Target, a SET domain-containing protein-lysine N-methyltransferase from Chitinophagaceae bacterium: MLTQTAAAQGRTIISSHGNTAVWEDQANGQRALYAASAIDAGACIAEFHAAAIMHTPSYLTVQKDDDEHIHLSPAHLQYVNHSCAPNAFFDTTYMSLIALKPIAAGEEITFFYPSSEWDMAQSFSCRCGSEQCLGEIKGAAHLPADVLIRYHLTDYINRKIQQSCSERH
Starting nanobody, numbered sequentially like the target: DVQLVESGGGVVQPGGSLRLSCVASGYVSSIYVIGWYRQAPGKEREKVAHIRSDGSPKYADSAKGRFTISRDESKNTVYLQMNSLRPEDTAAYYCRAGTTTRPLYYWGQGTLVTVSS

The structures and the effects of every swap were computed, the effects being judged from the modelled interface, and none of it was tested by experiment.

The first candidate carried a single swap, V33L, in CDR1 of the starting nanobody, which served as the current lead. Variant V33L had a lower predicted affinity for the target than the current lead, so the lead was kept. Val33 had packed on the target's Tyr94, and Leu33 still did. Around it, the binder's Tyr37 gained packing on Tyr94 while the binder's Arg96 lost its own. The bulkier leucine may have disturbed how neighbouring residues shared that tyrosine.

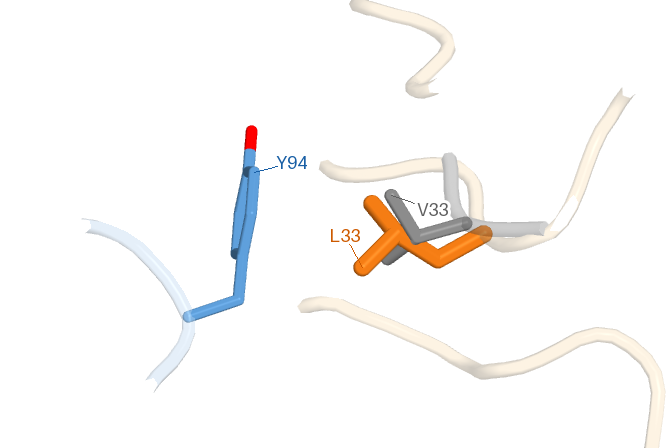
Close-up of V33L, with the old side chain in gray, the new one in orange and target residue Tyr94 in blue. Throughout, dashed lines are the polar contacts of just the one model drawn; some don't hold up in repeat predictions, and the text doesn't count them.

The next candidate combined G35N in CDR1 with R102P, L104S and Y105L in CDR3. Once these four swaps were made, the interaction with the target was predicted to be severely undermined, and the lead stayed. In the lead, Gly35 only grazed Tyr94, the Arg102 side chain hydrogen-bonded to the backbone of Ile149 and Arg150, Leu104 packed on Phe89 and His152, and Tyr105 hydrogen-bonded to Asp91 and packed on Tyr94. The variant's pose was too uncertain to show what replaced these contacts. Polar Ser104 would probably suit the Phe89 surface poorly, but the swaps were not separated.

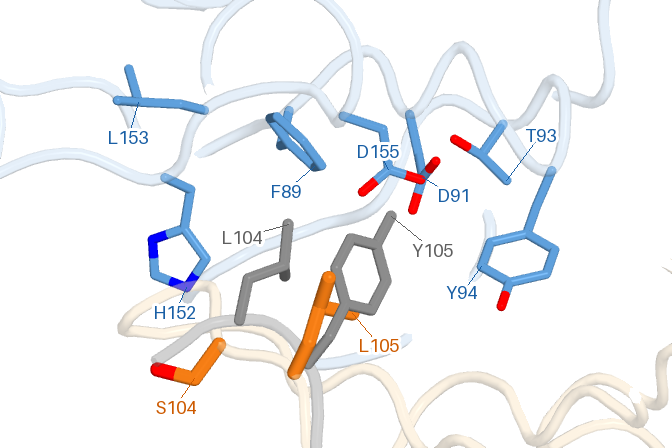
Close-up of Y105L and L104S, laid onto the earlier design's pose, with target residues Phe89, Asp91, Thr93, Tyr94, His152, Leu153 and Asp155.

The third candidate joined V33I in CDR1, R52H in CDR2, and T101N and L104V in CDR3. Let's talk about this set: it was predicted to hurt binding to the target badly, and the lead did not change. Val33 had packed on Tyr94, Arg52 had packed on Cys44 and Glu47 and formed a salt bridge with Glu47, the Thr101 backbone had hydrogen-bonded to His152, and Leu104 had packed on Phe89 and His152. No dependable pose emerged for the variant. Added bulk at position 33 may have contributed, though no swap can be singled out.

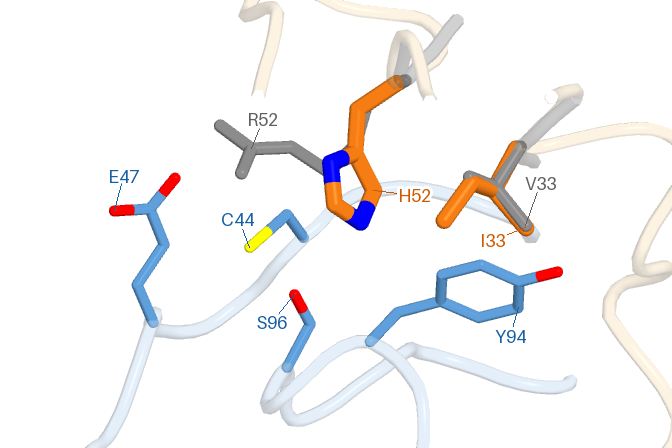
Close-up of R52H and V33I, laid onto the earlier design's pose, with target residues Cys44, Glu47, Tyr94 and Ser96.

A single CDR3 swap, T100V, came next. Variant T100V had a much higher predicted affinity for the target than the current lead, and it became the new lead. Thr100 had packed on the target's Leu100 and made a backbone hydrogen bond to His152; Val100 kept only the packing. Nearby, the backbone bond of Thr101 to His152 gave way to one from Arg102, Pro103 packed on Tyr151, and Lys47 packed on Thr93, while Leu104 left Phe89 and His152. A nonpolar side chain probably suits Leu100 better than one with a hydroxyl.

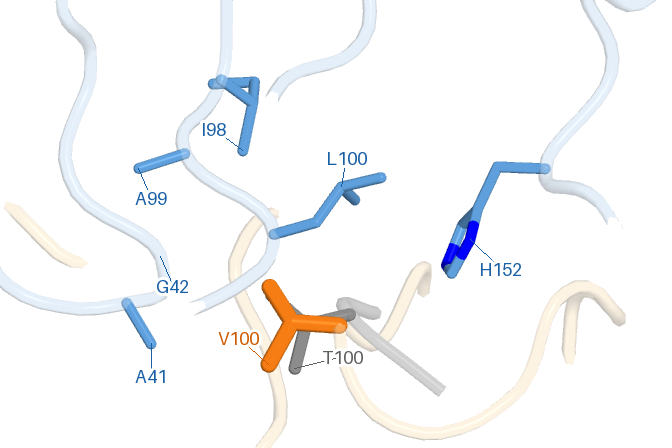
Close-up of T100V, with target residues Ala41, Gly42, Ile98, Ala99, Leu100 and His152.

The neighbouring CDR3 swap R102S was then made on that lead. Once R102S was made, the interaction with the target was predicted to be strengthened, and the variant was carried forward. Arg102 had been held by a backbone hydrogen bond to His152, and Ser102 retained it, which suggests that the long charged side chain was not needed there. Pro103 lost packing on His152. The contacts do not account for the gain.

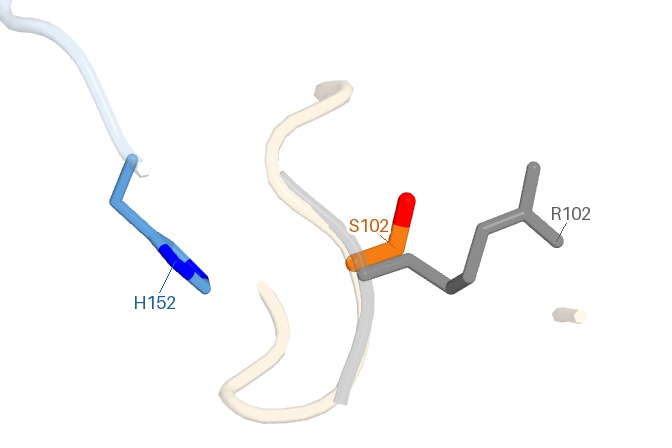
Close-up of R102S, with target residue His152.

Another four-swap candidate brought together Y32W and V33F in CDR1, K58R in CDR2 and V100Y in CDR3. Let's talk about this combination: it was predicted to hurt binding to the target severely, so the lead held. Tyr32 had packed on Gly42 and Ile98 and hydrogen-bonded to Asp91, Val33 had packed on Tyr94, Lys58 had formed a salt bridge with Glu47, and Val100 had packed on the target's Leu100. The variant's placement could not be predicted reliably. Three of the swaps introduced larger aromatic groups, which may have been too big for their sites, but their effects remain entangled.

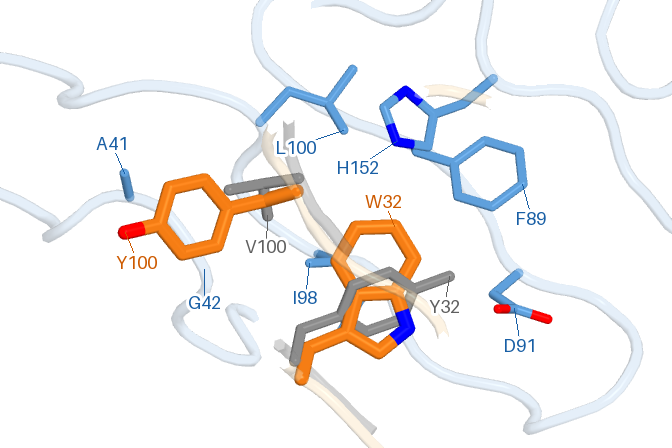
Close-up of Y32W and V100Y, with target residues Ala41, Gly42, Phe89, Asp91, Ile98, Leu100 and His152.

One candidate changed only Gly35 of CDR1, by G35F. Variant G35F had a far lower predicted affinity for the target than the current lead, which was retained. Gly35 had just grazed Tyr94, whereas Phe35 packed on both Thr93 and Tyr94, and Tyr32 and Arg52 also came to pack on Tyr94. In exchange, Tyr37 and Arg96 lost their hydrogen bonds to Tyr94, and Lys47 lost its packing there. The large ring probably displaced better contacts than it made.

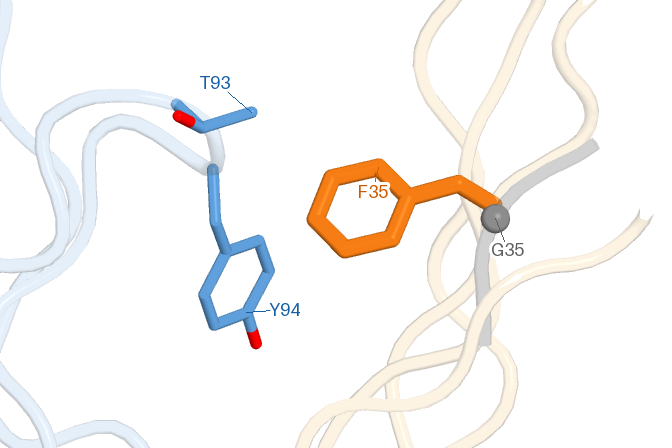
Close-up of G35F, with target residues Thr93 and Tyr94.

In CDR3, L104V was tried alone. Once L104V was made, the interaction with the target was predicted to be preserved much as in the current lead, and the swap was not carried forward. Neither Leu104 nor Val104 had a steady contact with the target. A modest change of size between two nonpolar side chains would be expected to matter little there.

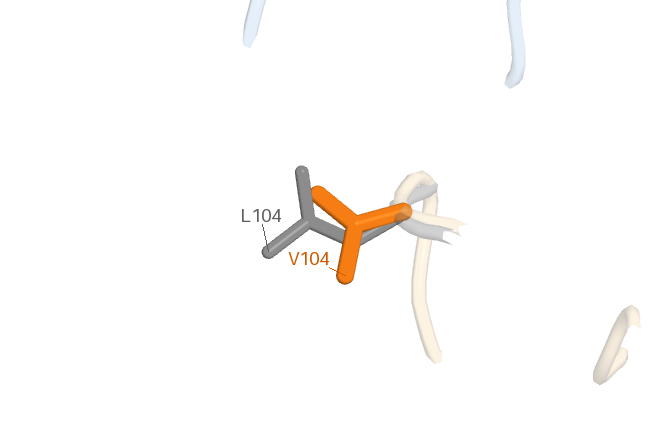
Close-up of L104V, with no target residue close enough to be drawn.

The next candidate was S53A, in CDR2. Let's talk about S53A: it was not predicted to change binding to the target appreciably, and the lead stayed in place. Ser53 had come only marginally near Gly42, and Ala53 made no steady contact. The serine hydroxyl therefore seems to have contributed little.

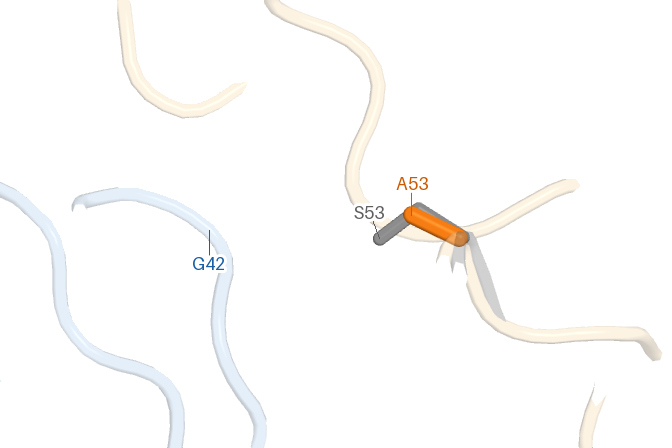
Close-up of S53A, with target residue Gly42.

Y105F, in CDR3, removed one hydroxyl group. Variant Y105F had a predicted affinity for the target similar to that of the current lead, which remained as it was. Tyr105 had hydrogen-bonded to Asp91; Phe105 lost that bond and only skimmed Asp91, Tyr94, Leu153 and Asp155. Arg96 also lost packing on Tyr94. The hydrogen bond to Asp91 appears to have been worth little overall.

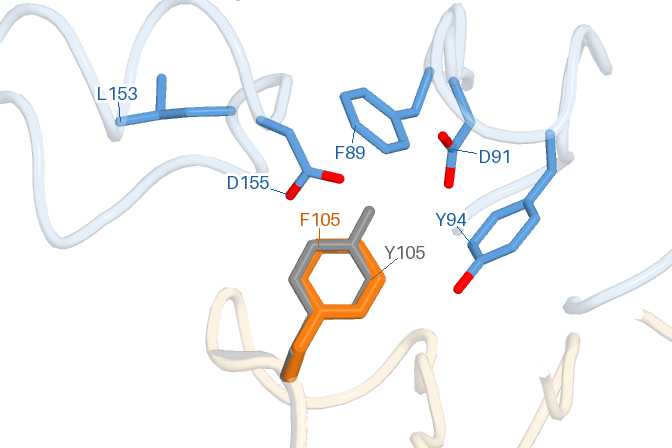
Close-up of Y105F, with target residues Phe89, Asp91, Tyr94, Leu153 and Asp155.

V100L revisited the CDR3 residue facing the target's Leu100. Once V100L was made, the interaction with the target was predicted to be heavily undermined, and the lead was unchanged. Val100 had packed on Leu100 alone, while the new leucine reached Ala41 and Gly42 as well. However, Tyr32 lost packing on Gly42 and Arg96 lost packing on Tyr94. The larger side chain may have crowded the site, so that its extra contacts came at its neighbours' expense.

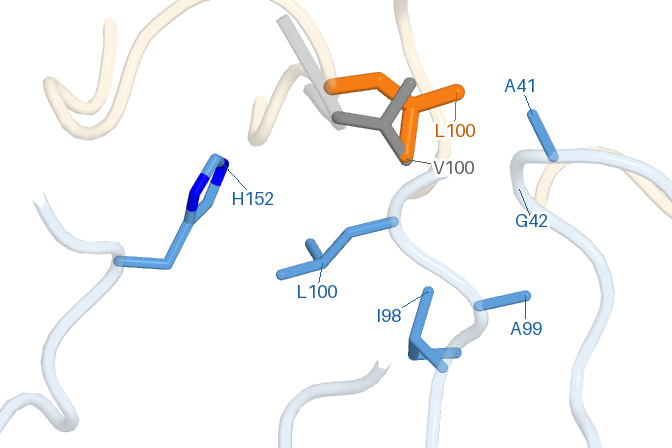
Close-up of V100L, with target residues Ala41, Gly42, Ile98, Ala99, Leu100 and His152.

A further candidate merged V33S in CDR1, K58V in CDR2, and V100F and Y105L in CDR3. Let's talk about this group: it was predicted to hurt binding to the target greatly, and the lead was kept. The lead's Val33 packed on Tyr94, Lys58 held a salt bridge with Glu47, Val100 packed on Leu100, and Tyr105 hydrogen-bonded to Asp91. No trustworthy pose was obtained for the variant. Valine at position 58 cannot pair with acidic Glu47, a likely cost, but the share of each swap is unknown.

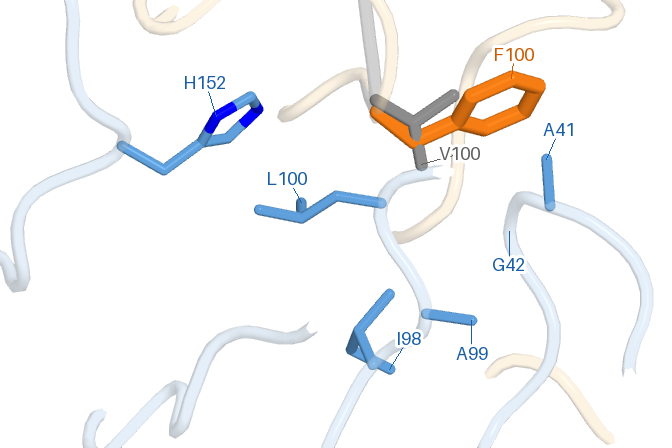
Close-up of V100F, with target residues Ala41, Gly42, Ile98, Ala99, Leu100 and His152.

Y32N and V33L in CDR1, S56R in CDR2 and P103Q in CDR3 were next made together. Variant Y32N, V33L, S56R, P103Q had a far lower predicted affinity for the target than the current lead, which was not replaced. Tyr32 had packed on Gly42 and Ile98 and hydrogen-bonded to Asp91, Val33 had packed on Tyr94, Ser56 had lightly approached Glu47, and Pro103 had packed on Tyr151. The variant could not be placed with confidence. Y32N removed an aromatic ring from a nonpolar contact, which may have hurt, but the combination does not isolate it.

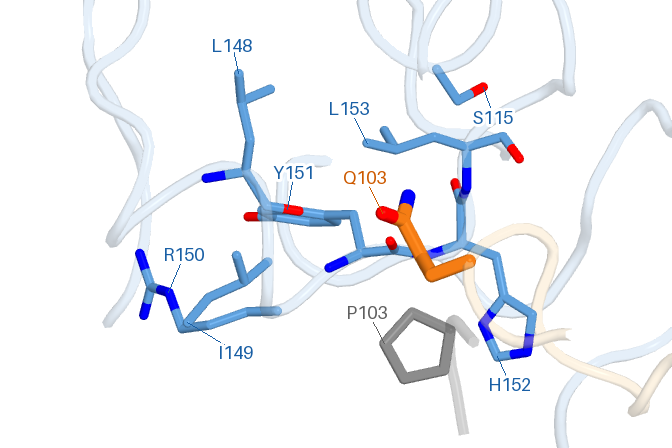
Close-up of P103Q, laid onto the earlier design's pose, with target residues Ser115, Leu148, Ile149, Arg150, Tyr151, His152 and Leu153.

The following candidate united R52L, S53A and D54S in CDR2 with L104V in CDR3. Once these swaps were made, the interaction with the target was predicted to be strengthened, and the variant became the current lead. Arg52 had packed on Cys44 and Glu47 and formed a salt bridge with Glu47; Leu52 lost the bridge but kept the packing and added Ser96. Ala53 still grazed Gly42, Ser54 lost a faint contact with Cys44, and position 104 remained without a steady one. Tyr105 gained packing on Tyr94 as Arg96 lost it. S53A and L104V had each been neutral alone, so R52L, D54S or the combination probably mattered more.

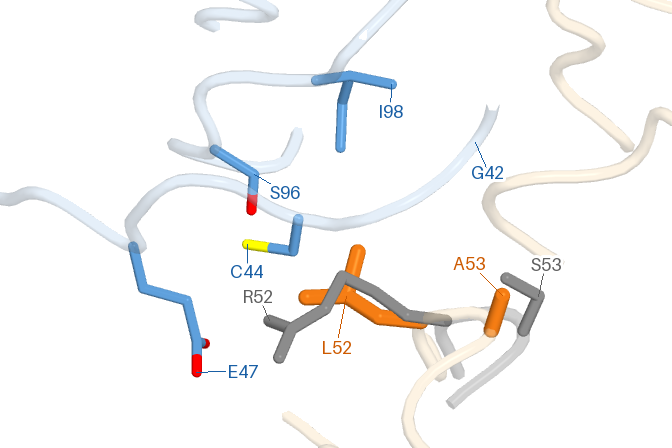
Close-up of R52L and S53A, with target residues Gly42, Cys44, Glu47, Ser96 and Ile98.

Y105V, in CDR3, was tested on this lead. Let's talk about Y105V: it was not predicted to change binding to the target noticeably, and the lead was left as it was. Tyr105 had hydrogen-bonded to Asp91 and packed on Tyr94, whereas Val105 made no steady contact. Tyr32 gained packing on Asp91 and Pro103 on His152, which may have offset the loss.

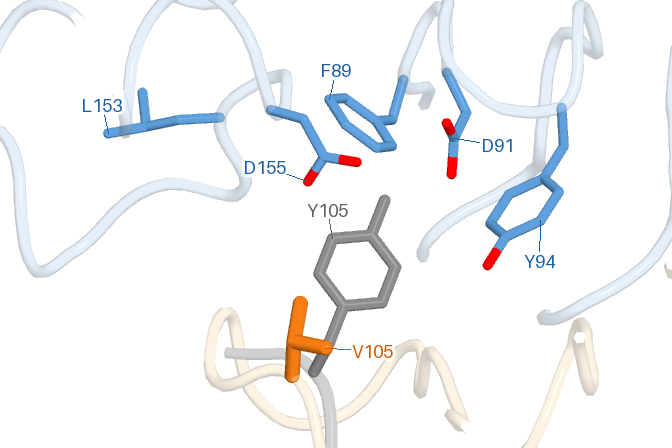
Close-up of Y105V, with target residues Phe89, Asp91, Tyr94, Leu153 and Asp155.

The overall best design was therefore the lead carrying T100V, R102S, R52L, S53A, D54S and L104V, with a predicted affinity far above that of the starting nanobody.

Best design: DVQLVESGGGVVQPGGSLRLSCVASGYVSSIYVIGWYRQAPGKEREKVAHILASGSPKYADSAKGRFTISRDESKNTVYLQMNSLRPEDTAAYYCRAGTVTSPVYYWGQGTLVTVSS

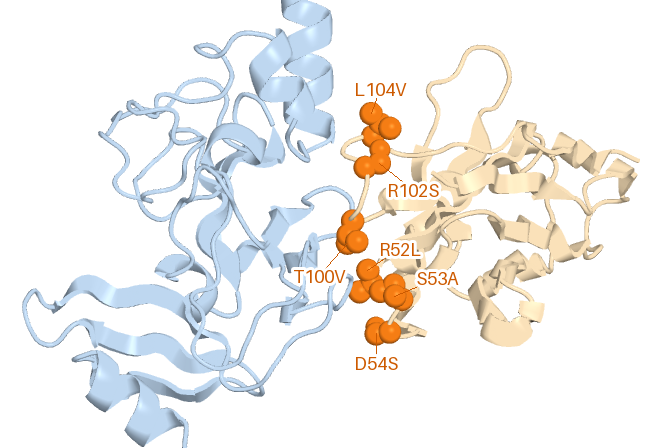
The whole final complex, with the target in pale blue, the binder in pale orange and the side chains that differ from the start as orange spheres.

Taken together, the predictions favor a compact, nonpolar side chain at position 100, against the target's Leu100: valine outranked both threonine and leucine there. They favor valine over leucine at position 33, beside Tyr94, and glycine over phenylalanine at position 35. Serine was preferred to arginine at position 102, where the backbone bond to His152 persisted. Leucine at position 52 accompanied a gain, but only within a group of swaps. Lys58, paired with Glu47, and Tyr32, near Gly42, Ile98 and Asp91, look worth keeping, although neither was tested alone. Tyr37 and Arg96, which hydrogen-bond to Tyr94, were never varied, but the candidate that lost both bonds fared badly. Positions 53, 104 and 105 tolerated the conservative or smaller single swaps tried, so they carry less of the predicted interface. What the predictions advise against is added bulk at positions 33, 35 and 100, and loosely chosen multiple swaps across the CDRs, most of which left no reliable pose.